# Shaping a Minibinder Against a DndE Family Protein

The target was a DndE family protein from Bacillaceae.

Target sequence: MARIKLSKQGFTYLSVIMAELGMELGEGKKNERPDALRIAFAKGLTADSLPDENEKKDWSDFEAPTTAIAKENNLLLFKHLMINRLGKKIPDEEIEKYISLFIDHGLKVMYQEIQNLTHMDNYIIYLWEKHANMIK

Starting binder sequence: MNFFEYLAYKQFEFLAIAISDDEEALEEKEKELKEALEKYSSSDEIKFVIESPEEAEKIIKAYVDFIKDIAKPLKKRLQ

The two are predicted to dock like this:
Amino acid sequence: MARIKLSKQGFTYLSVIMAELGMELGEGKKNERPDALRIAFAKGLTADSLPDENEKKDWSDFEAPTTAIAKENNLLLFKHLMINRLGKKIPDEEIEKYISLFIDHGLKVMYQEIQNLTHMDNYIIYLWEKHANMIK
Amino acid sequence: MNFFEYLAYKQFEFLAIAISDDEEALEEKEKELKEALEKYSSSDEIKFVIESPEEAEKIIKAYVDFIKDIAKPLKKRLQ
């Protein structure tokens, strides 16, 4: 069974990001970590930079089932989004590897945005204003 | 631009509308997705594989559902 993994740095960023989003960690029904990982995937996919495929040797112990982040129909969607973002095909057995890579990248991007917040900014309001103001 | 590049390009715009809880705007965006599929399905940059109308419908639904899943916890915090 393929699993989603995060670098140690990515897992640390996830904790900061969840705190800034007010997301809860709990057993079962209250665990909002998958929500944060989905947001991170979306952020990683649309970042100006691509994830560095050459390198994460410092994996954390964190693992999540792929279905916690991507429902079955979403895997086909995510595959095509990543293929087109990277400009190359992805073998089916590597799909979860690339999902993990984009999530880890998104966590980095989100952390950088949080570190650049000034004074009274709220990260959720930042996300809303940044992306709502791009509607045309 | 192909359809999947369009979906990536538009995801946060769609997300902002999903967070706003404006059902009318969401319906307009779903209509735009179906129009975009037609408009961008002839791109030849990367092989575009939607093999049937049923598959196209599944992809659009999966995209809308994914955006709504992201929007839900954010809406909770904005209220």

Nothing was tested at the bench, so all structures and binding effects here are computed predictions.

## The helical contact surface

Round 1 put methionine in place of binder Leu7, which grazed target Leu77 and Leu81, and valine in place of Tyr63, which rested on target Leu77. Predicted affinity was lower, and the starting design remained the baseline. Val63 still met Leu77, but Met7 found no stable partner and binder Phe4 lost target Leu81, suggesting poorer coverage of these leucines.

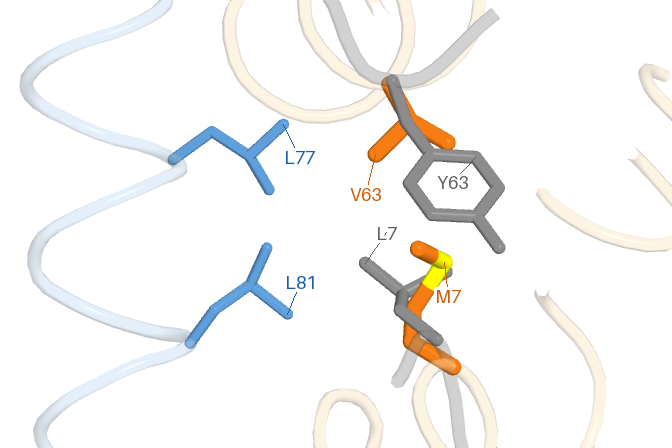
Valine in place of Tyr63 and methionine in place of Leu7 near target Leu77 and Leu81, with old side chains gray, new ones orange and target residues blue. Only one of the repeated predictions is pictured each time, with dashes for its possible hydrogen bonds; some don't hold up in repeat predictions, and the text doesn't count them.

Round 2 tried alanine in place of Phe12, which lay against target Ala42, Lys43, Thr46 and His131, and phenylalanine in place of Lys76, which formed a salt bridge with target Glu32. Predicted binding hardly moved, so neither was kept. Ala12 touched only His131 and Met134, and Phe76 had no lasting contact. Apparently both old residues could be spared here.

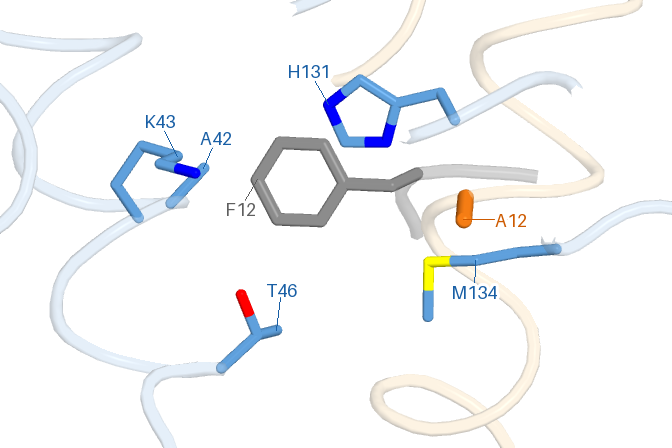
Alanine in place of Phe12, with target Ala42, Lys43, Thr46, His131 and Met134.

In round 3, valine went in place of Ser20, which had no regular partner, and tryptophan in place of Ala62, which met target Asn73 and Leu77. Expected affinity was similar, and the baseline stood. Val20 reached target Trp128 and Trp62 added Leu76, but binder Glu55 and Ile59 lost Leu76, so gains and losses may have cancelled.

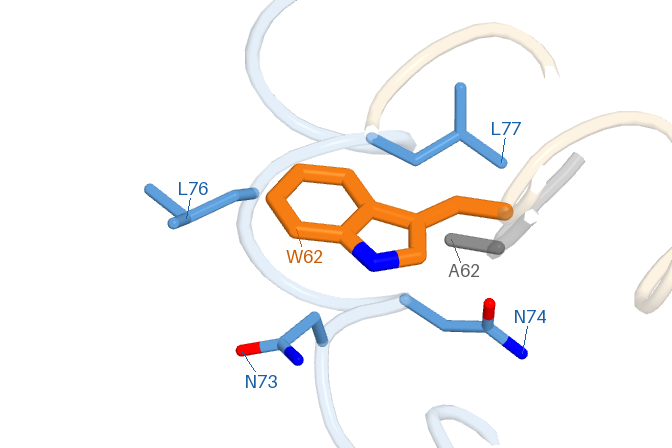
Tryptophan in place of Ala62, with target Asn73, Asn74, Leu76 and Leu77.

Round 4 placed serine in place of Glu55, a neighbor of target Leu76, and lysine in place of Arg77, which hydrogen-bonded to the target's Leu21 backbone and touched Ile124. The swaps were predicted to make little difference and were dropped. Ser55 lost contact, while Lys77 bonded to the target's Gly22 backbone and paired with Glu32, plausibly filling arginine's role as a long, positive hydrogen-bond donor.

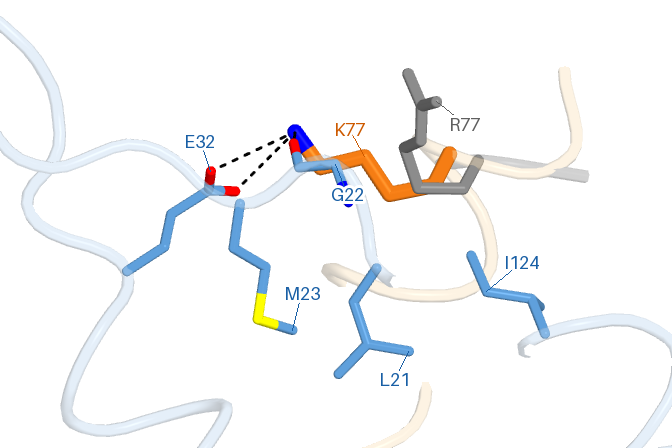
Lysine in place of Arg77, with target Leu21, Gly22, Met23, Glu32 and Ile124.

## Around target Ile39 and Ile124

Round 5 introduced glycine in place of Ala16, which touched target Ala132, and leucine in place of Ile70, which sat against target Arg38 and Ile39. The pair was predicted to boost binding and became the baseline. Gly16 only brushed Ala132, whereas Leu70 kept both partners and added Ala42. Leucine branches farther from the backbone and may have fitted better, though neither swap was tried alone.

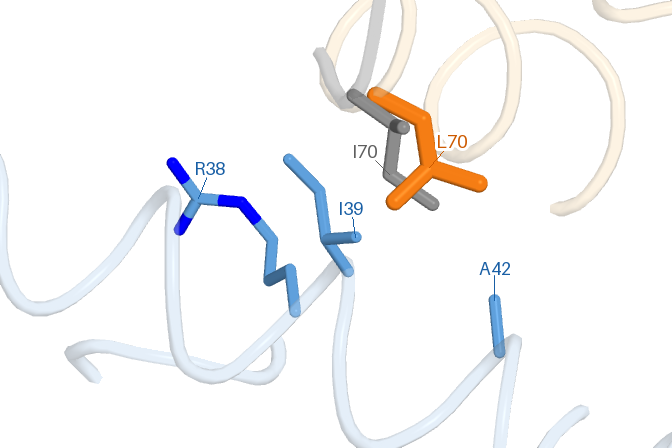
Leucine in place of Ile70, with target Arg38, Ile39 and Ala42.

Round 6 combined glutamine in place of Lys47, which skimmed target Asn84, with methionine in place of Leu74, which contacted target Ile39 and Ile124. With predicted affinity level, the baseline stayed. Gln47 had no consistent partner, and Met74 shifted to target Leu127 and Trp128, perhaps trading one hydrophobic patch for another.

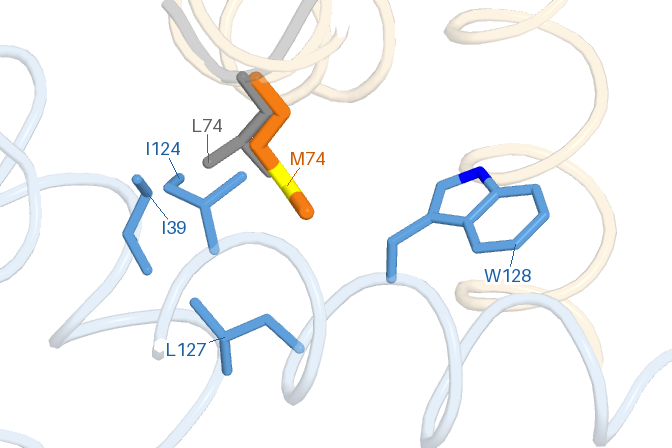
Methionine in place of Leu74, with target Ile39, Ile124, Leu127 and Trp128.

Round 7 brought valine in place of Leu7, at the edge of target Leu77 and Leu81, and serine in place of Phe12, which spanned target Ala42, Lys43, Thr46 and His131. These were expected neither to help nor to hurt, and were set aside. Val7 grazed Leu81, and Ser12 hydrogen-bonded to the His131 backbone, possibly offsetting the missing ring.

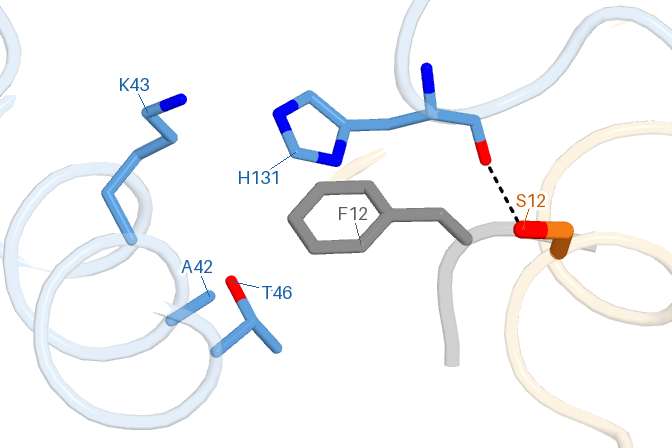
Serine in place of Phe12, with target Ala42, Lys43, Thr46 and His131.

Round 8 used leucine in place of Pro73, which nestled against target Met23 and Asp35, and alanine in place of Leu78, which covered target Ile124 and Trp128. Predicted affinity was far lower, and both were discarded. Leu73 retained only Asp35, Ala78 scarcely reached Ile124, and the binder's salt bridges from Asp69 to target Lys71 and Lys76 to target Glu32 disappeared. Lost hydrophobic cover or an altered helix shape could have been responsible.

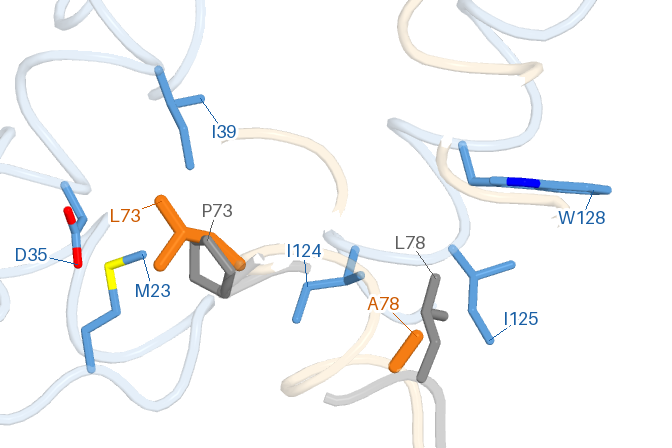
Leucine in place of Pro73 and alanine in place of Leu78, with target Met23, Asp35, Ile39, Ile124, Ile125 and Trp128.

Round 9 set isoleucine in place of Phe66, which pressed on target Arg38, Ala42 and Phe78, and glutamate in place of Leu74, which met target Ile39 and Ile124. Together they were predicted to diminish binding sharply, so the baseline held. The complex could not be modelled reliably, leaving the new contacts unknown. Removing the ring and putting a charge beside two isoleucines were both plausible causes.

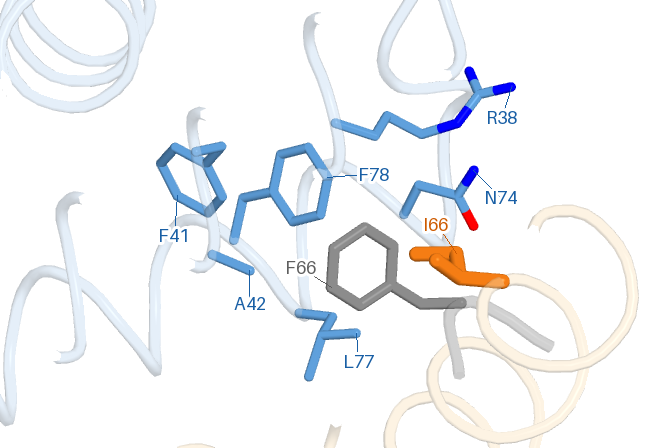
Isoleucine in place of Phe66, with target Arg38, Phe41, Ala42, Asn74, Leu77 and Phe78.

## The rim and its polar contacts

In round 10 came phenylalanine in place of Gly16, which just reached target Ala132, and methionine in place of Phe48, which leaned on target His80. Predicted affinity was essentially unchanged, and neither was adopted. Phe16 met target Trp128 and His131 while Met48 lost contact, perhaps an even exchange of aromatic packing.

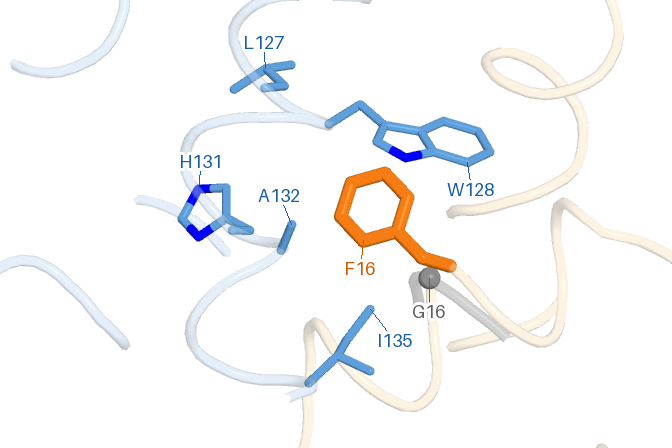
Phenylalanine in place of Gly16, with target Leu127, Trp128, His131, Ala132 and Ile135.

Round 11 tried leucine in place of Asn2, which hydrogen-bonded to target Asn84, and methionine in place of Arg77, which by then bonded to the target's Leu21 and Gly22 backbone and paired with Glu32. This combination was expected to hurt and was not retained. Leu2 had no stable partner, and Met77 merely rested against target Leu21, Gly22 and Ile124. The lost polar bonds probably contributed, since neither new side chain could replace them.

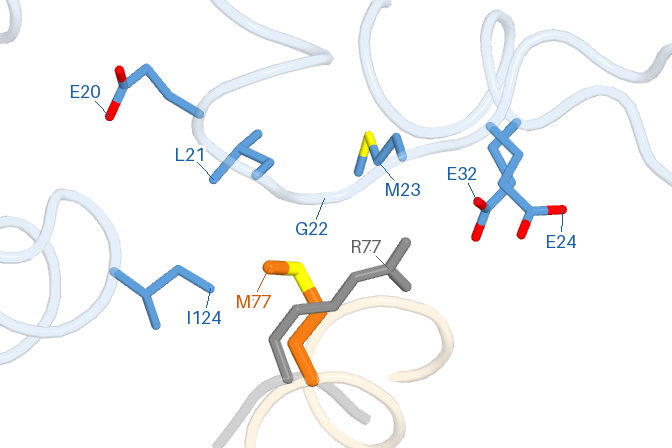
Methionine in place of Arg77, with target Glu20, Leu21, Gly22, Met23, Glu24, Glu32 and Ile124.

## Around target Ala42

Round 12 put aspartate in place of Asn2, the partner of target Asn84, and isoleucine back in place of Leu70, which touched target Arg38, Ile39 and Ala42. Predicted affinity fell, leaving the baseline intact. Asp2 preserved the hydrogen bond, but Ile70 and binder Phe66 both lost Ala42. This again suggested a preference for leucine, although aspartate's charge may also have mattered.

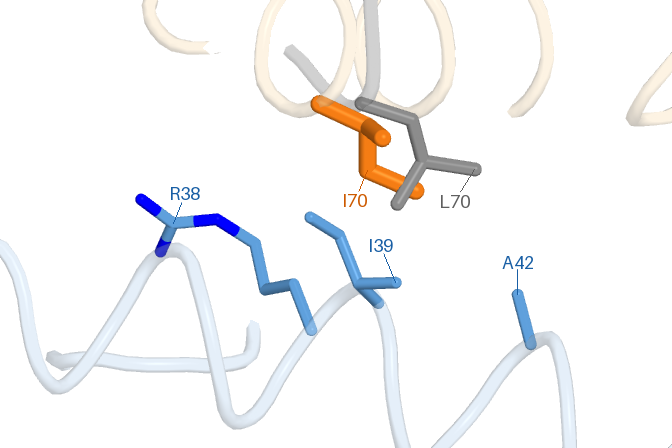
Isoleucine in place of Leu70, with target Arg38, Ile39 and Ala42.

Round 13 paired phenylalanine in place of Ala62, beside target Asn73 and Leu77, with glutamine in place of Leu70, against target Arg38, Ile39 and Ala42. The swaps were predicted to diminish binding and were abandoned. Phe62 kept only Asn73, and Gln70 only Ile39. Because tryptophan had been tolerated at 62, polarity at 70 seemed likelier to blame than bulk.

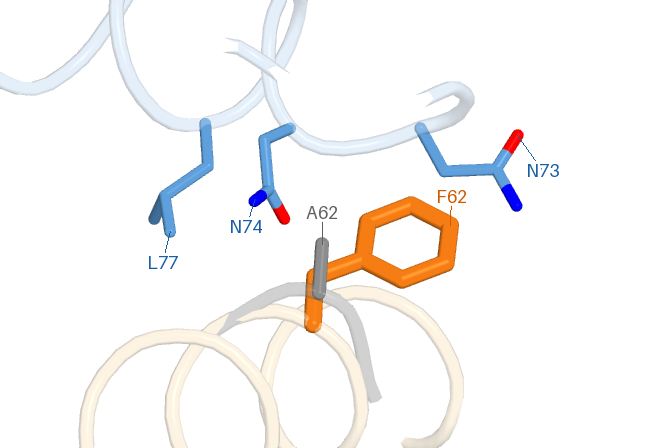
Phenylalanine in place of Ala62, with target Asn73, Asn74 and Leu77.

Round 14 introduced methionine in place of Gln11, which touched target Ala42 and hydrogen-bonded to its backbone, and glycine in place of Asp21, a loop residue without a regular partner. Predicted affinity was higher, making this the new baseline. Met11 lay against target Ala42 and Thr46, binder Glu13 gained target Ile135, and Gly21 stayed out of contact. Nonpolar packing may have outweighed the lost bond, though glycine could also have eased the loop.

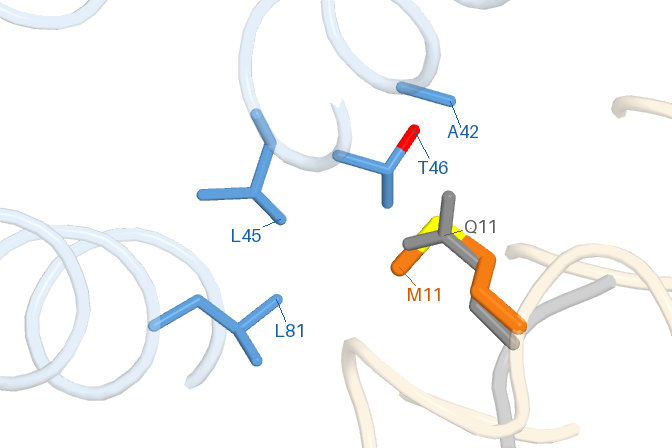
Methionine in place of Gln11, with target Ala42, Leu45, Thr46 and Leu81.

## The flanks of the binder's first helix

Round 15 placed leucine in place of Ile19 and asparagine in place of Phe48, neither old residue then having a steady partner. No real change in binding was predicted, and the baseline was kept. Leu19 reached target Trp128 while Asn48 remained unengaged, suggesting that these peripheral positions mattered little.

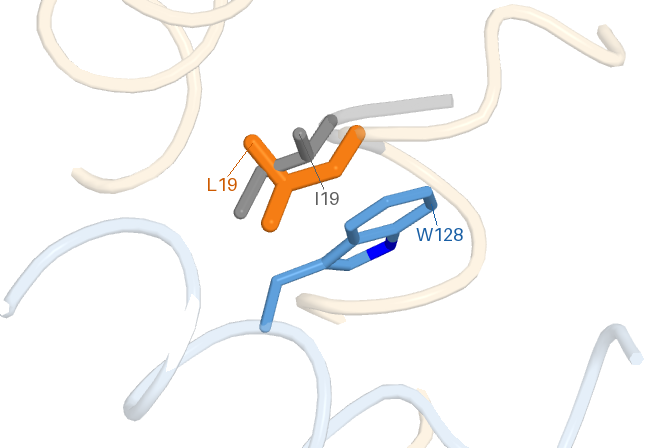
Leucine in place of Ile19, with target Trp128.

Round 16 used tyrosine in place of Phe4, which lay on target His80 and Asn84, and alanine in place of Phe12, still against target Ala42, Lys43, Thr46 and His131. The pair was expected to hurt, and both were dropped. Tyr4 kept the same partners, while Ala12 retained only His131. Small residues at 12 had been tolerated earlier, so either tyrosine's hydroxyl was unwelcome or Phe12 mattered more beside Met11. The contacts did not settle this.

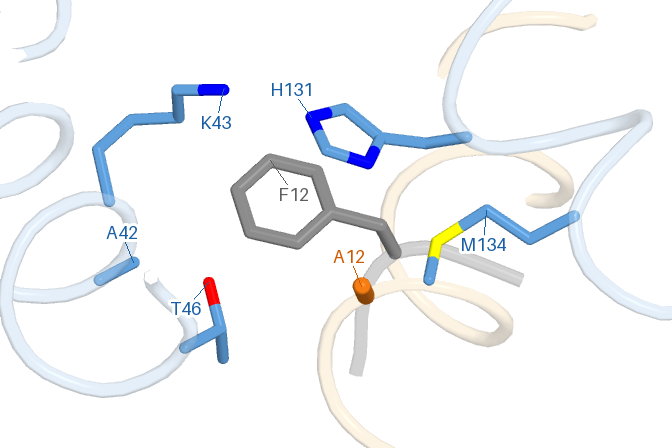
Alanine in place of Phe12, with target Ala42, Lys43, Thr46, His131 and Met134.

## The whole interface

The best design came from round 14 and carried Met11, Gly16, Gly21 and Leu70. Its interface was modelled with confidence, and its predicted affinity was far higher than the starting design's.

Final binder sequence: MNFFEYLAYKMFEFLGIAISGDEEALEEKEKELKEALEKYSSSDEIKFVIESPEEAEKIIKAYVDFIKDLAKPLKKRLQ

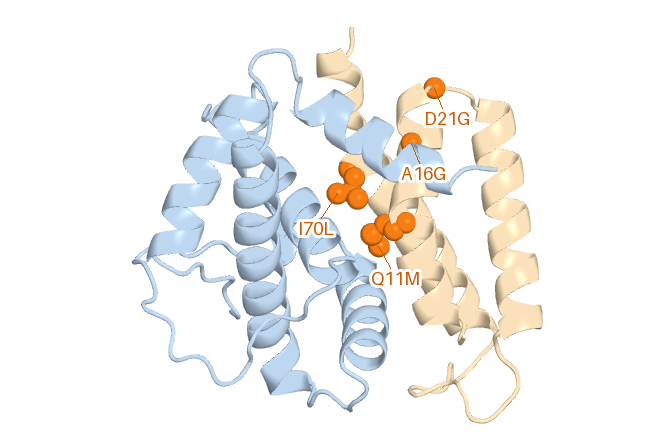
The final complex, with the target pale blue, the binder pale orange and side chains that differ from the start as orange spheres.

The predictions favored a hydrophobic face on the binder's third helix: aromatic Phe66 against target Arg38, Ala42 and Phe78, Leu70 against Arg38 and Ile39, Pro73 against Met23 and Asp35, leucine or methionine at 74, and Leu78 against Ile124 and Ile125. On the first helix, they favored Met11 over target Ala42 and Thr46, with Phe4 and Phe12 retained. Polar contacts bordered this face, with arginine or lysine at binder position 77 serving target Glu32 and the nearby backbone, and binder Asn2 meeting target Asn84.

Since all swaps came in pairs, single-residue preferences remained inferences. The predictions argued against polar or charged residues at 70 and 74, smaller side chains at 63, 66 and 78, replacing Pro73, and removing the positive charge at 77. Extra packing near target Trp128 from the first helix brought no predicted gain.